Side-chain fit at a nanobody interface with a BrnT family toxin

The site on this target, a BrnT family toxin from an unclassified Paracoccus, mixes aliphatic and aromatic side chains with polar loops. A binder must cover the nonpolar surface without crowding it or leaving buried polar groups unpaired. The binder here is a 125-residue nanobody with three binding loops, CDR1 to CDR3.

Target sequence: MVFGDQVFEDDNHLIIPSIREIDGEERFKVVGIVGEKLFTGVFVWRGERPRFISVRRSNKGEEKAYRTAC

Starting nanobody: DVQLVESGGGLVQPGGSLRLSCAASGRTSSIVSTGWFRQAPGKAREFVVAISLVGITYDAVSLEGRFTISRDNAKNTVYLQINSLRPEDTAVYYCASAAVYSPRRVSLPETYDYWGQGTLVTVSS

The two are predicted to dock like this:
């Protein structure tokens, strides 16, 4: 199981805004490698800490964004 | 749109300290990174320090830890504390913000979407 904090441990992690705003609160994605696989954590920002909504394998668009940022 | 306004610049003596502020307004909830850059006369713009949305900080190794970034989310303001000021720190200091963040690119000016007009810091005896 991969926790959101592990995604931030990738020195090359990417943070991007999420387009999906459902409750008027902006969501963010963190994309990073955990082990040998690319994961995306979806979170909201609460005070000084992220609150993760989900952590899943990255999709093709997120992988492209990650490679382009490197 | 995001607007950034720097303040706190001025004339200081070597060894002194200054605290610069960068106040953000507009669509500030989309900011995922804020950085400080500086530009001395006749030189290229230089990365100083940055802070990510989650509080990870990055600083230029050549500045030897004299520059500290912090953030006050309630005020939408990012601060730059400059200690042990030297004449070579004389420059216009710019804050910048980005909606996309990557640690490898945080020092590159072209990755920042919005820029302030800058605040002048002059260090002279």
């Amino acid at each position: 199981m991969v926790f959101g904090d592990q995604v931030f441990e990738d020195d090359n992690h990417l943070i991007i805004p999420s387009i999906r705003e459902i409750d008027g609160e902006e969501r963010f994605k963190v994309v990073g490698i955990v082990g040998e696989k690319l994961f995306t954590g979806v979170f909201v920002w609460r005070g000084e800490r992220p609150r993760f909504i989900s952590v899943r394998r990255s999709n093709k668009g997120e992988e492209k964004a990650y490679r382009t940022a490197c | 749109d995001v607007q950034l306004v720097e303040s706190g610049g001025g004339l200081v003596q070597p060894g002194g300290s200054l605290r610069l502020s960068c106040a953000a307004s507009g669509r500030t909830s989309s900011i995922v990174s804020t950085g400080w850059f500086r530009q001395a006369p006749g030189k290229a713009r230089e990365f100083v320090v940055a802070i990510s949305l989650v509080g990870i900080t990055y600083d230029a190794v050549s500045l030897e830890g004299r520059f500290t970034i912090s953030r006050d989310n309630a005020k939408n303001t990012v601060y730059l504390q400059i200690n042990s000021l030297r004449p070579e720190d004389t420059a216009v200091y710019y804050c910048a913000s980005a909606a996309v963040y990557s640690p490898r690119r945080v020092s590159l000016p072209e990755t920042y979407d919005y820029w302030g007009q800058g605040t002048l810091v002059t260090v002279s005896s």

All structures and changes in binding are predicted, not measured. Residues are numbered sequentially along each chain, not by an antibody scheme. Each candidate edits the best design so far, called the reference. The first reference is the starting nanobody, which has no reliably modelled position on the target.

The first candidate changes Ala99 to Leu and Arg105 to Ser, both in CDR3. According to the prediction, it binds about as well as the reference. Neither design settles into a defined complex, so there are no contacts to compare, and the edits are dropped.

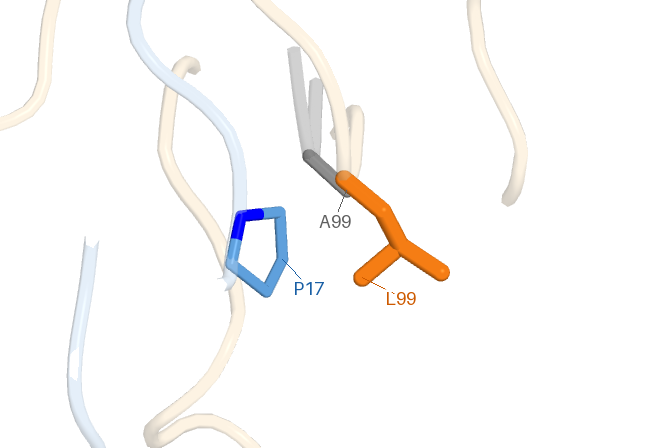
Ala99 to Leu near target Pro17, with the old side chain in gray, the new one in orange and target residues in blue. These views use one predicted model apiece and draw its polar contacts as dashes; the text counts only contacts that most of the models share.

The next candidate changes Ile56 to Thr in CDR2 and Tyr101 to Asn in CDR3. We would expect weaker binding than the reference's. Both side chains become smaller and offer less nonpolar surface, but without a dependable complex the loss cannot be traced to contacts.

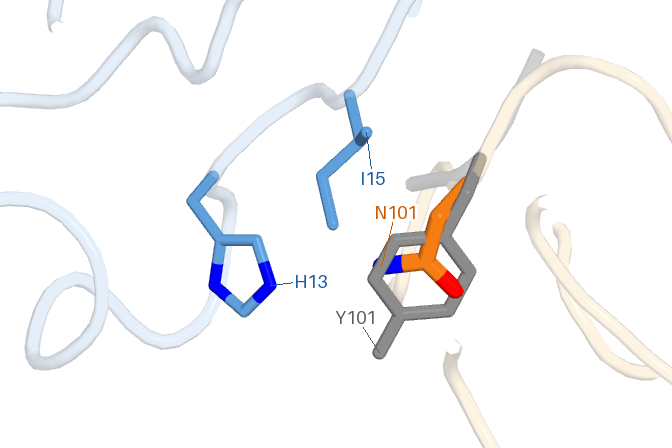
Tyr101 to Asn, with target His13 and Ile15.

Ala99 to Asn is then paired with Tyr101 to Phe. The predicted interface is far more stable, and this candidate becomes the reference. A defined complex appears, in which Phe101 packs against target Ile15 and forms a backbone-to-backbone hydrogen bond with it. Asn99 only grazes target Ile15, Ile16 and Pro17. Removing the tyrosine hydroxyl may let the ring settle on this nonpolar strand, although the two edits are not separated.

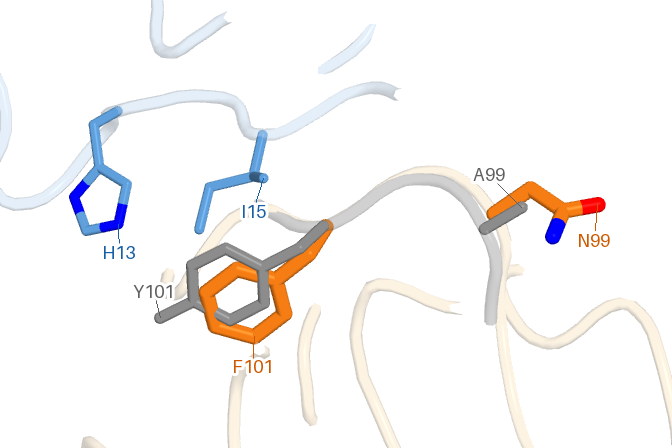
Tyr101 to Phe and Ala99 to Asn, with target His13 and Ile15.

In CDR1, Ser29 to Leu is combined with Val32 to Met. The computed call is greatly weakened binding. In the reference, Ser29 rests against target Glu26, and Val32 against target Ile15 and Phe28; the candidate has no reliable placement. Leucine may be a poor neighbour for the carboxylate, or methionine too long for valine's space.

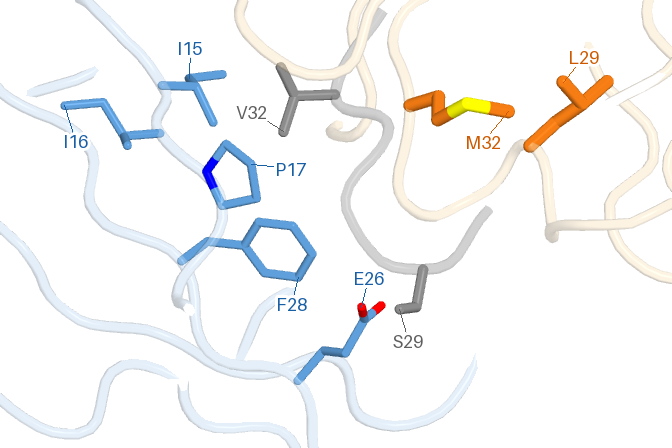
Val32 to Met and Ser29 to Leu, with target Ile15, Ile16, Pro17, Glu26 and Phe28.

The following candidate carries a single CDR3 edit, Arg104 to Met. It is predicted to bind less well than the reference. Methionine keeps arginine's packing on target Asn12 but loses the hydrogen bond to it. Binder Val54 also leaves target Phe43, and binder Ser102 loses its bond to the target His13 backbone, so the cost may lie partly beyond the edited position.

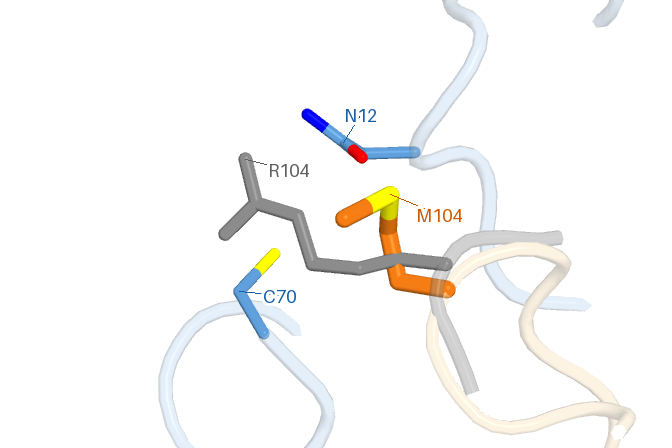
Arg104 to Met, with target Asn12 and Cys70.

Tyr58 to Lys, in CDR2, is also tested alone. Binding is expected to be stronger, and the lysine is carried forward. Tyr58 only brushes target His13, and Lys58 has no lasting target contact, so the benefit appears indirect. Binder Ile56 gains packing on target Phe8, and Phe101 on target His13, perhaps because removing the ring gives them room. Binder Ser30 loses target Pro17, and Ser102 its bond to the His13 backbone.

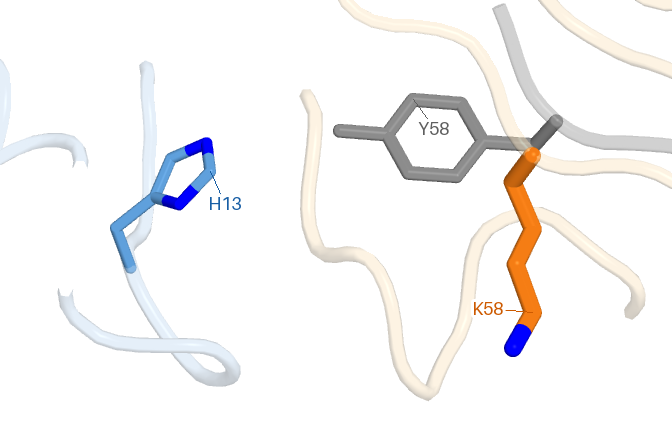
Tyr58 to Lys, with target His13.

One candidate edits all three loops, with Val32 to Trp, Leu53 to Met and Phe101 to Tyr. Its interface is plausibly far less stable, and no defined complex remains. The original residues together cover target His13, Ile15, Phe28 and Trp45. Tryptophan may crowd the space at Ile15 and Phe28, methionine gives up leucine's branching, and tyrosine restores the hydroxyl of the starting design. Any of these could contribute.

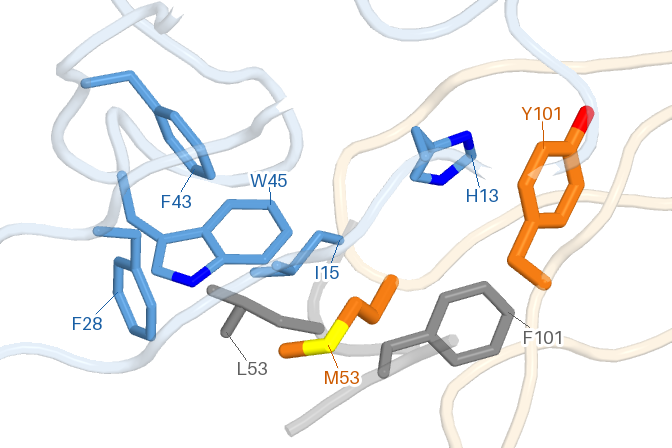
Leu53 to Met and Phe101 to Tyr, with target His13, Ile15, Phe28, Phe43 and Trp45.

Ser33 to Gly and Thr34 to Ser in CDR1 are combined with Arg105 to Leu. The prediction is improved binding, and all three edits enter the reference. Positions 33 and 34 make no persistent target contact before or after. Leu105 packs on target Ala69 as arginine does, a reasonable match for a methyl group. Binder Ser102 now hydrogen-bonds to the backbone of target Asn12 and Asn12's neighbour His13, and Ser30 regains target Pro17, while Phe101 loses His13. The loops appear to reseat, though no single edit can be credited.

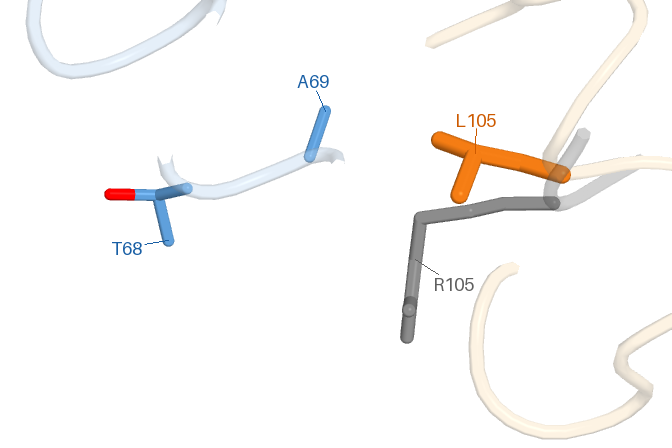
Arg105 to Leu, with target Thr68 and Ala69.

The next candidate carries Ser52 to Gly in CDR2, Asn99 to Gly and Arg104 to Tyr. According to the prediction, it binds far worse than the reference, with no settled placement. Ser52 and Asn99 touch the target only lightly, but Arg104 in the reference packs on target Asn12 and hydrogen-bonds to the backbone of target Tyr66 and Ala69. Tyrosine may fit that space poorly, and two new glycines may loosen the loops.

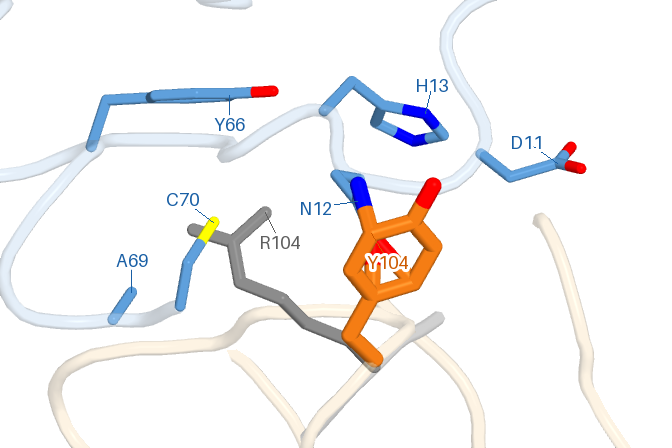
Arg104 to Tyr, with target Asp11, Asn12, His13, Tyr66, Ala69 and Cys70.

Val54 to Phe in CDR2 is tested with Val100 to Tyr and Leu105 to Lys in CDR3. We would expect much weaker binding, and the complex again becomes undefined. In the reference, Val54 sits against target Phe8, Phe43 and Trp45, Val100 against target Leu14 and Ile16, and Leu105 against target Ala69. Rings in place of the two compact valines may overfill these contacts.

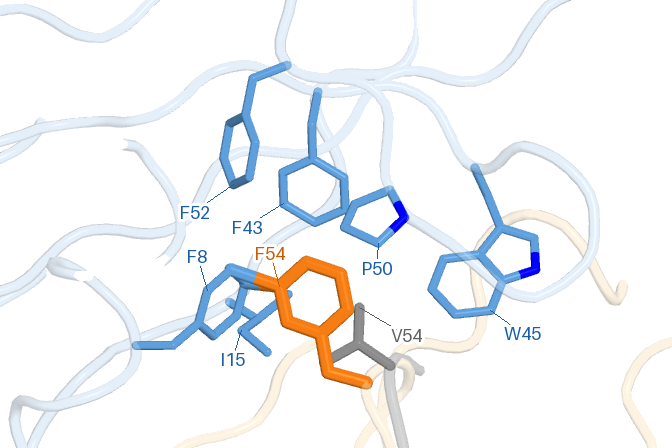
Val54 to Phe, with target Phe8, Ile15, Phe43, Trp45, Pro50 and Phe52.

Val100 to Tyr is next paired with Ser102 to Ala. The modelled interface is far less stable. Tyr100 keeps valine's contacts with target Leu14 and Ile16 and adds Ala69. Alanine, lacking a hydroxyl, loses serine's hydrogen bonds to the target Asn12 and His13 backbone and only skims His13, Leu14 and Ala69. Binder Pro103 also leaves target Asp11. The lost bonds are a likely cost, but the tyrosine may share responsibility.

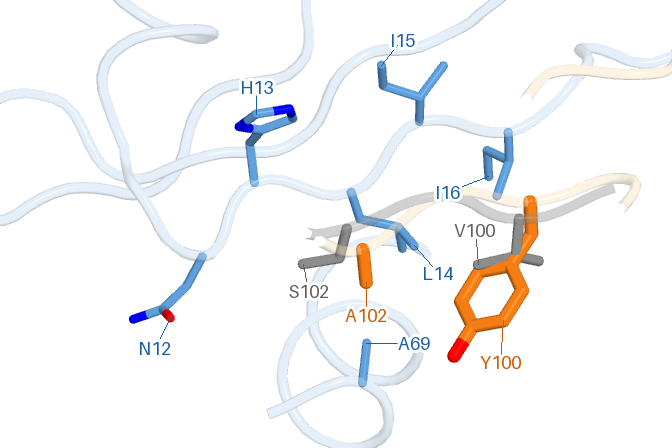
Val100 to Tyr and Ser102 to Ala, with target Asn12, His13, Leu14, Ile15, Ile16 and Ala69.

Another candidate changes Ile56 to Ser and Phe101 to Met. The computed call is a large loss of binding. Serine gives up isoleucine's packing on target Phe8 and His13. Met101 keeps the backbone bond to target Ile15 but no longer packs on it, and binder Val54 loses target Phe43. The backbone bond apparently cannot offset so much lost nonpolar contact.

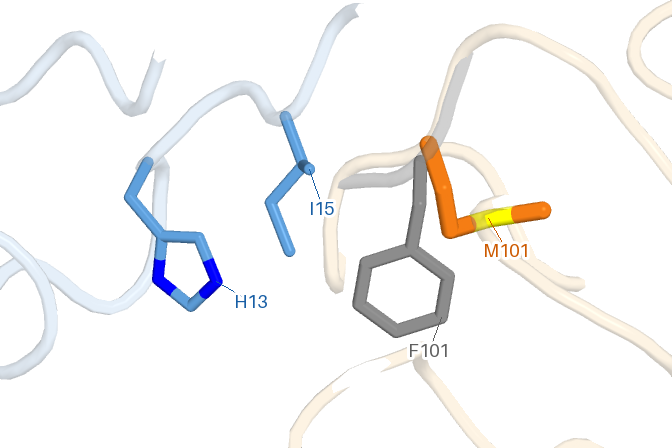
Phe101 to Met, with target His13 and Ile15.

Arg104 to Lys is combined with Leu105 to Gly. This candidate is predicted to bind worse than the reference. Lysine retains the charge and the packing on target Asn12, but not the bonds to the target Tyr66 and Ala69 backbone. Glycine has no side chain to lay on Ala69, and binder Ile56 loses target Phe8. Both edits thus loosen the hold on Ala69, a possible source of the decline.

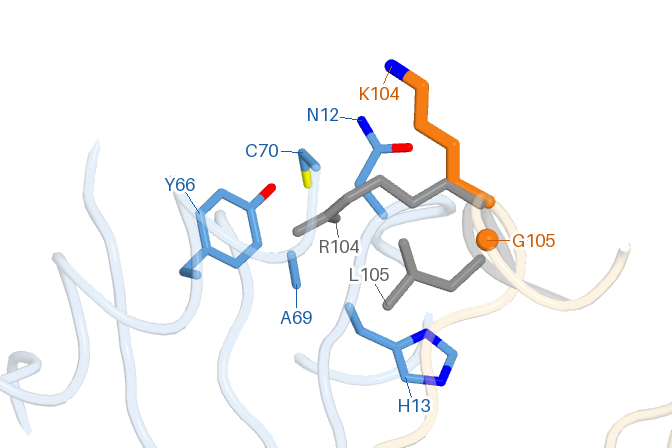
Arg104 to Lys and Leu105 to Gly, with target Asn12, His13, Tyr66, Ala69 and Cys70.

With Leu53 to Ile and Phe101 to Trp, binding is expected to be weaker than the reference's. Ile53 keeps target Phe28 and Phe43 but loses Trp45. Trp101 preserves both the packing and the backbone bond at target Ile15 and adds His13. Binder Val32 also gains target Ile16, and Val54 gains target Pro50. With these gains, the contacts do not readily explain the result.

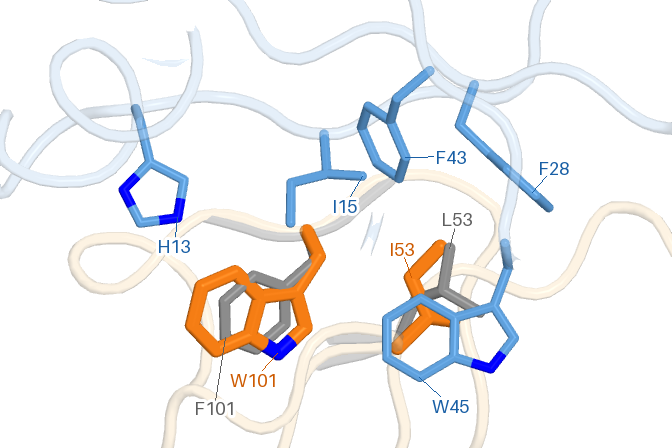
Leu53 to Ile and Phe101 to Trp, with target His13, Ile15, Phe28, Phe43 and Trp45.

The next candidate carries Ser30 to Gly, Phe101 to Leu and Pro103 to Val. Its interface is plausibly much less stable, and its position on the target is uncertain. In the reference, Ser30 meets target Pro17, Phe101 meets Ile15, and Pro103 meets Asp11 and His13. Removing proline and adding glycine may make both loops more flexible, while leucine lacks phenylalanine's flat face.

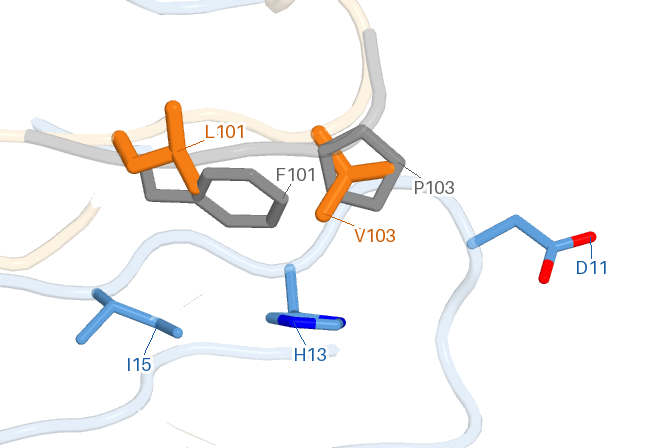
Pro103 to Val and Phe101 to Leu, with target Asp11, His13 and Ile15.

Leu53 to Phe and Ile56 to Tyr place two rings in CDR2. Predicted binding is greatly weakened. Phe53 touches the same residues as leucine, target Phe28, Phe43 and Trp45. Tyr56 keeps target His13 but loses Phe8, and binder Val100 loses target Leu14. The extra bulk reaches no new partner and may shift the binder.

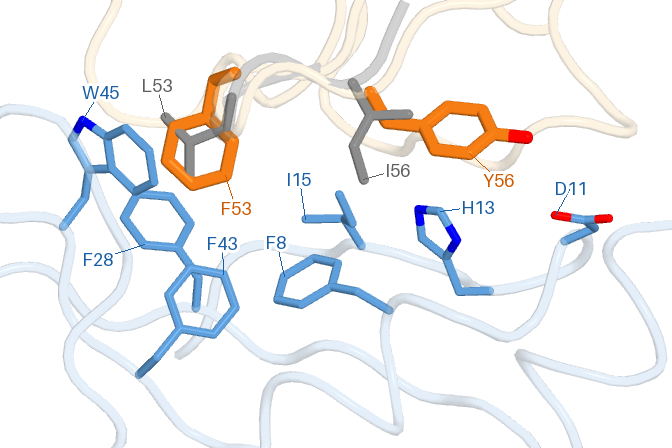
Leu53 to Phe and Ile56 to Tyr, with target Phe8, Asp11, His13, Ile15, Phe28, Phe43 and Trp45.

Asn99 to Tyr is paired with Phe101 to Asn. According to the prediction, this candidate binds far worse than the reference. Tyr99, like asparagine, only grazes target Ile15, Ile16 and Pro17. Asn101 keeps the backbone bond to Ile15 but loses the packing, as methionine does, which again suggests that the ring supplies a useful contact.

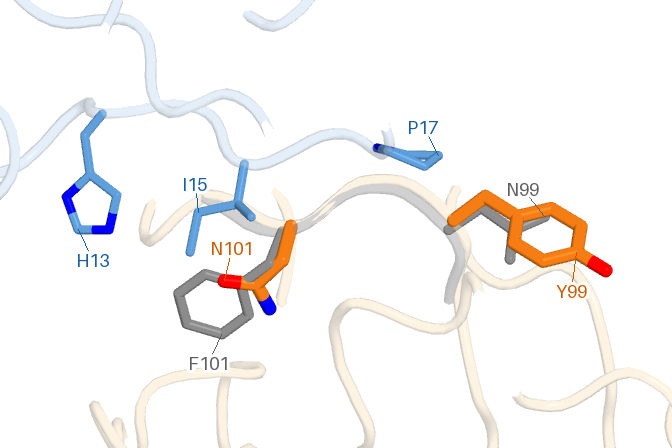
Phe101 to Asn and Asn99 to Tyr, with target His13, Ile15 and Pro17.

Val32 to Ile is combined with Arg104 to Val. We would expect stronger binding, and both edits are kept. Isoleucine retains target Ile15 and Phe28 and extends to Ile16 and Pro17, suggesting that one extra carbon on a branched side chain suits this nonpolar patch. Val104 still packs on target Asn12 but lacks arginine's bonds to the target backbone. Binder Ser30 loses target Pro17, Leu53 loses Phe43, and Val100 loses Ile16. Valine may help or may merely be tolerated, since neither edit is tested alone.

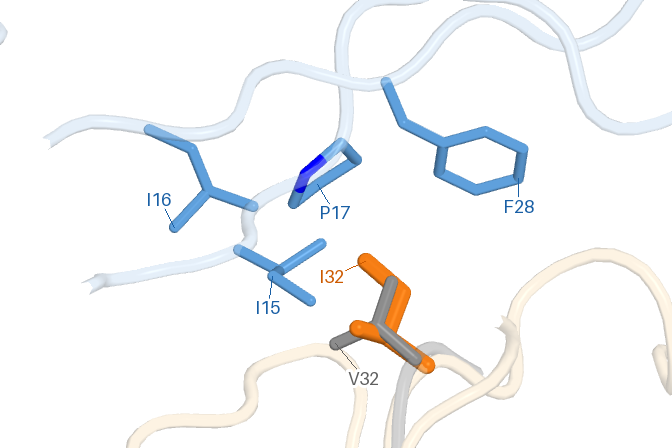
Val32 to Ile, with target Ile15, Ile16, Pro17 and Phe28.

This candidate is the best overall, with a confidently modelled interface and far better predicted binding than the start. It carries Ile32, Gly33, Ser34, Lys58, Asn99, Phe101, Val104 and Leu105.

Final nanobody: DVQLVESGGGLVQPGGSLRLSCAASGRTSSIIGSGWFRQAPGKAREFVVAISLVGITKDAVSLEGRFTISRDNAKNTVYLQINSLRPEDTAVYYCASANVFSPVLVSLPETYDYWGQGTLVTVSS

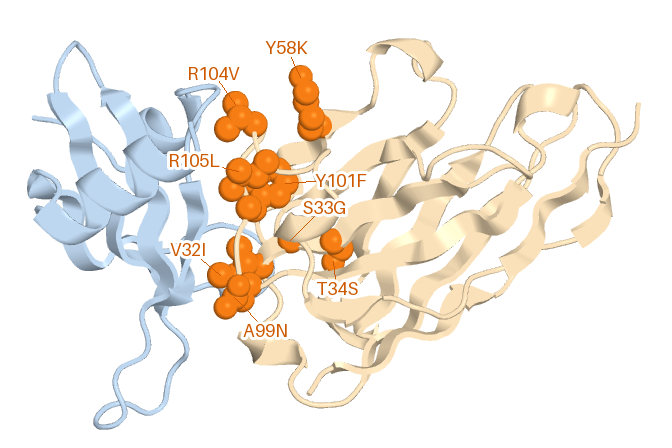
The final complex, with the target in pale blue, the binder in pale orange and side chains that differ from the start as orange spheres.

For this target, the predictions favor compact, branched side chains on the nonpolar surface. Binder Ile32 covers target Ile15, Ile16, Pro17 and Phe28. Binder Leu53 meets target Phe28 and Trp45, Val54 meets Phe8, Phe43 and Trp45, and Ile56 meets Phe8 and His13. In CDR3, they favor phenylalanine at 101, which combines packing and a backbone bond at target Ile15. Binder Pro103, Val104 and Leu105 rest on target Asp11 and His13, Asn12, and Ala69, respectively. Small hydroxyl side chains suit the polar partners, with binder Ser102 bonding to the target His13 backbone and Ser29 to target Glu26.

The predictions disfavor candidates with aromatic rings at binder positions 32, 53, 54, 56 or 100, polar residues at 56, or the loss of Phe101, Ser102 or Pro103. Most of these edits occur in combinations, so their individual costs remain uncertain. Positions away from steady contact also deserve attention, since replacing binder Tyr58 with lysine improves predicted binding without touching the target in any lasting way.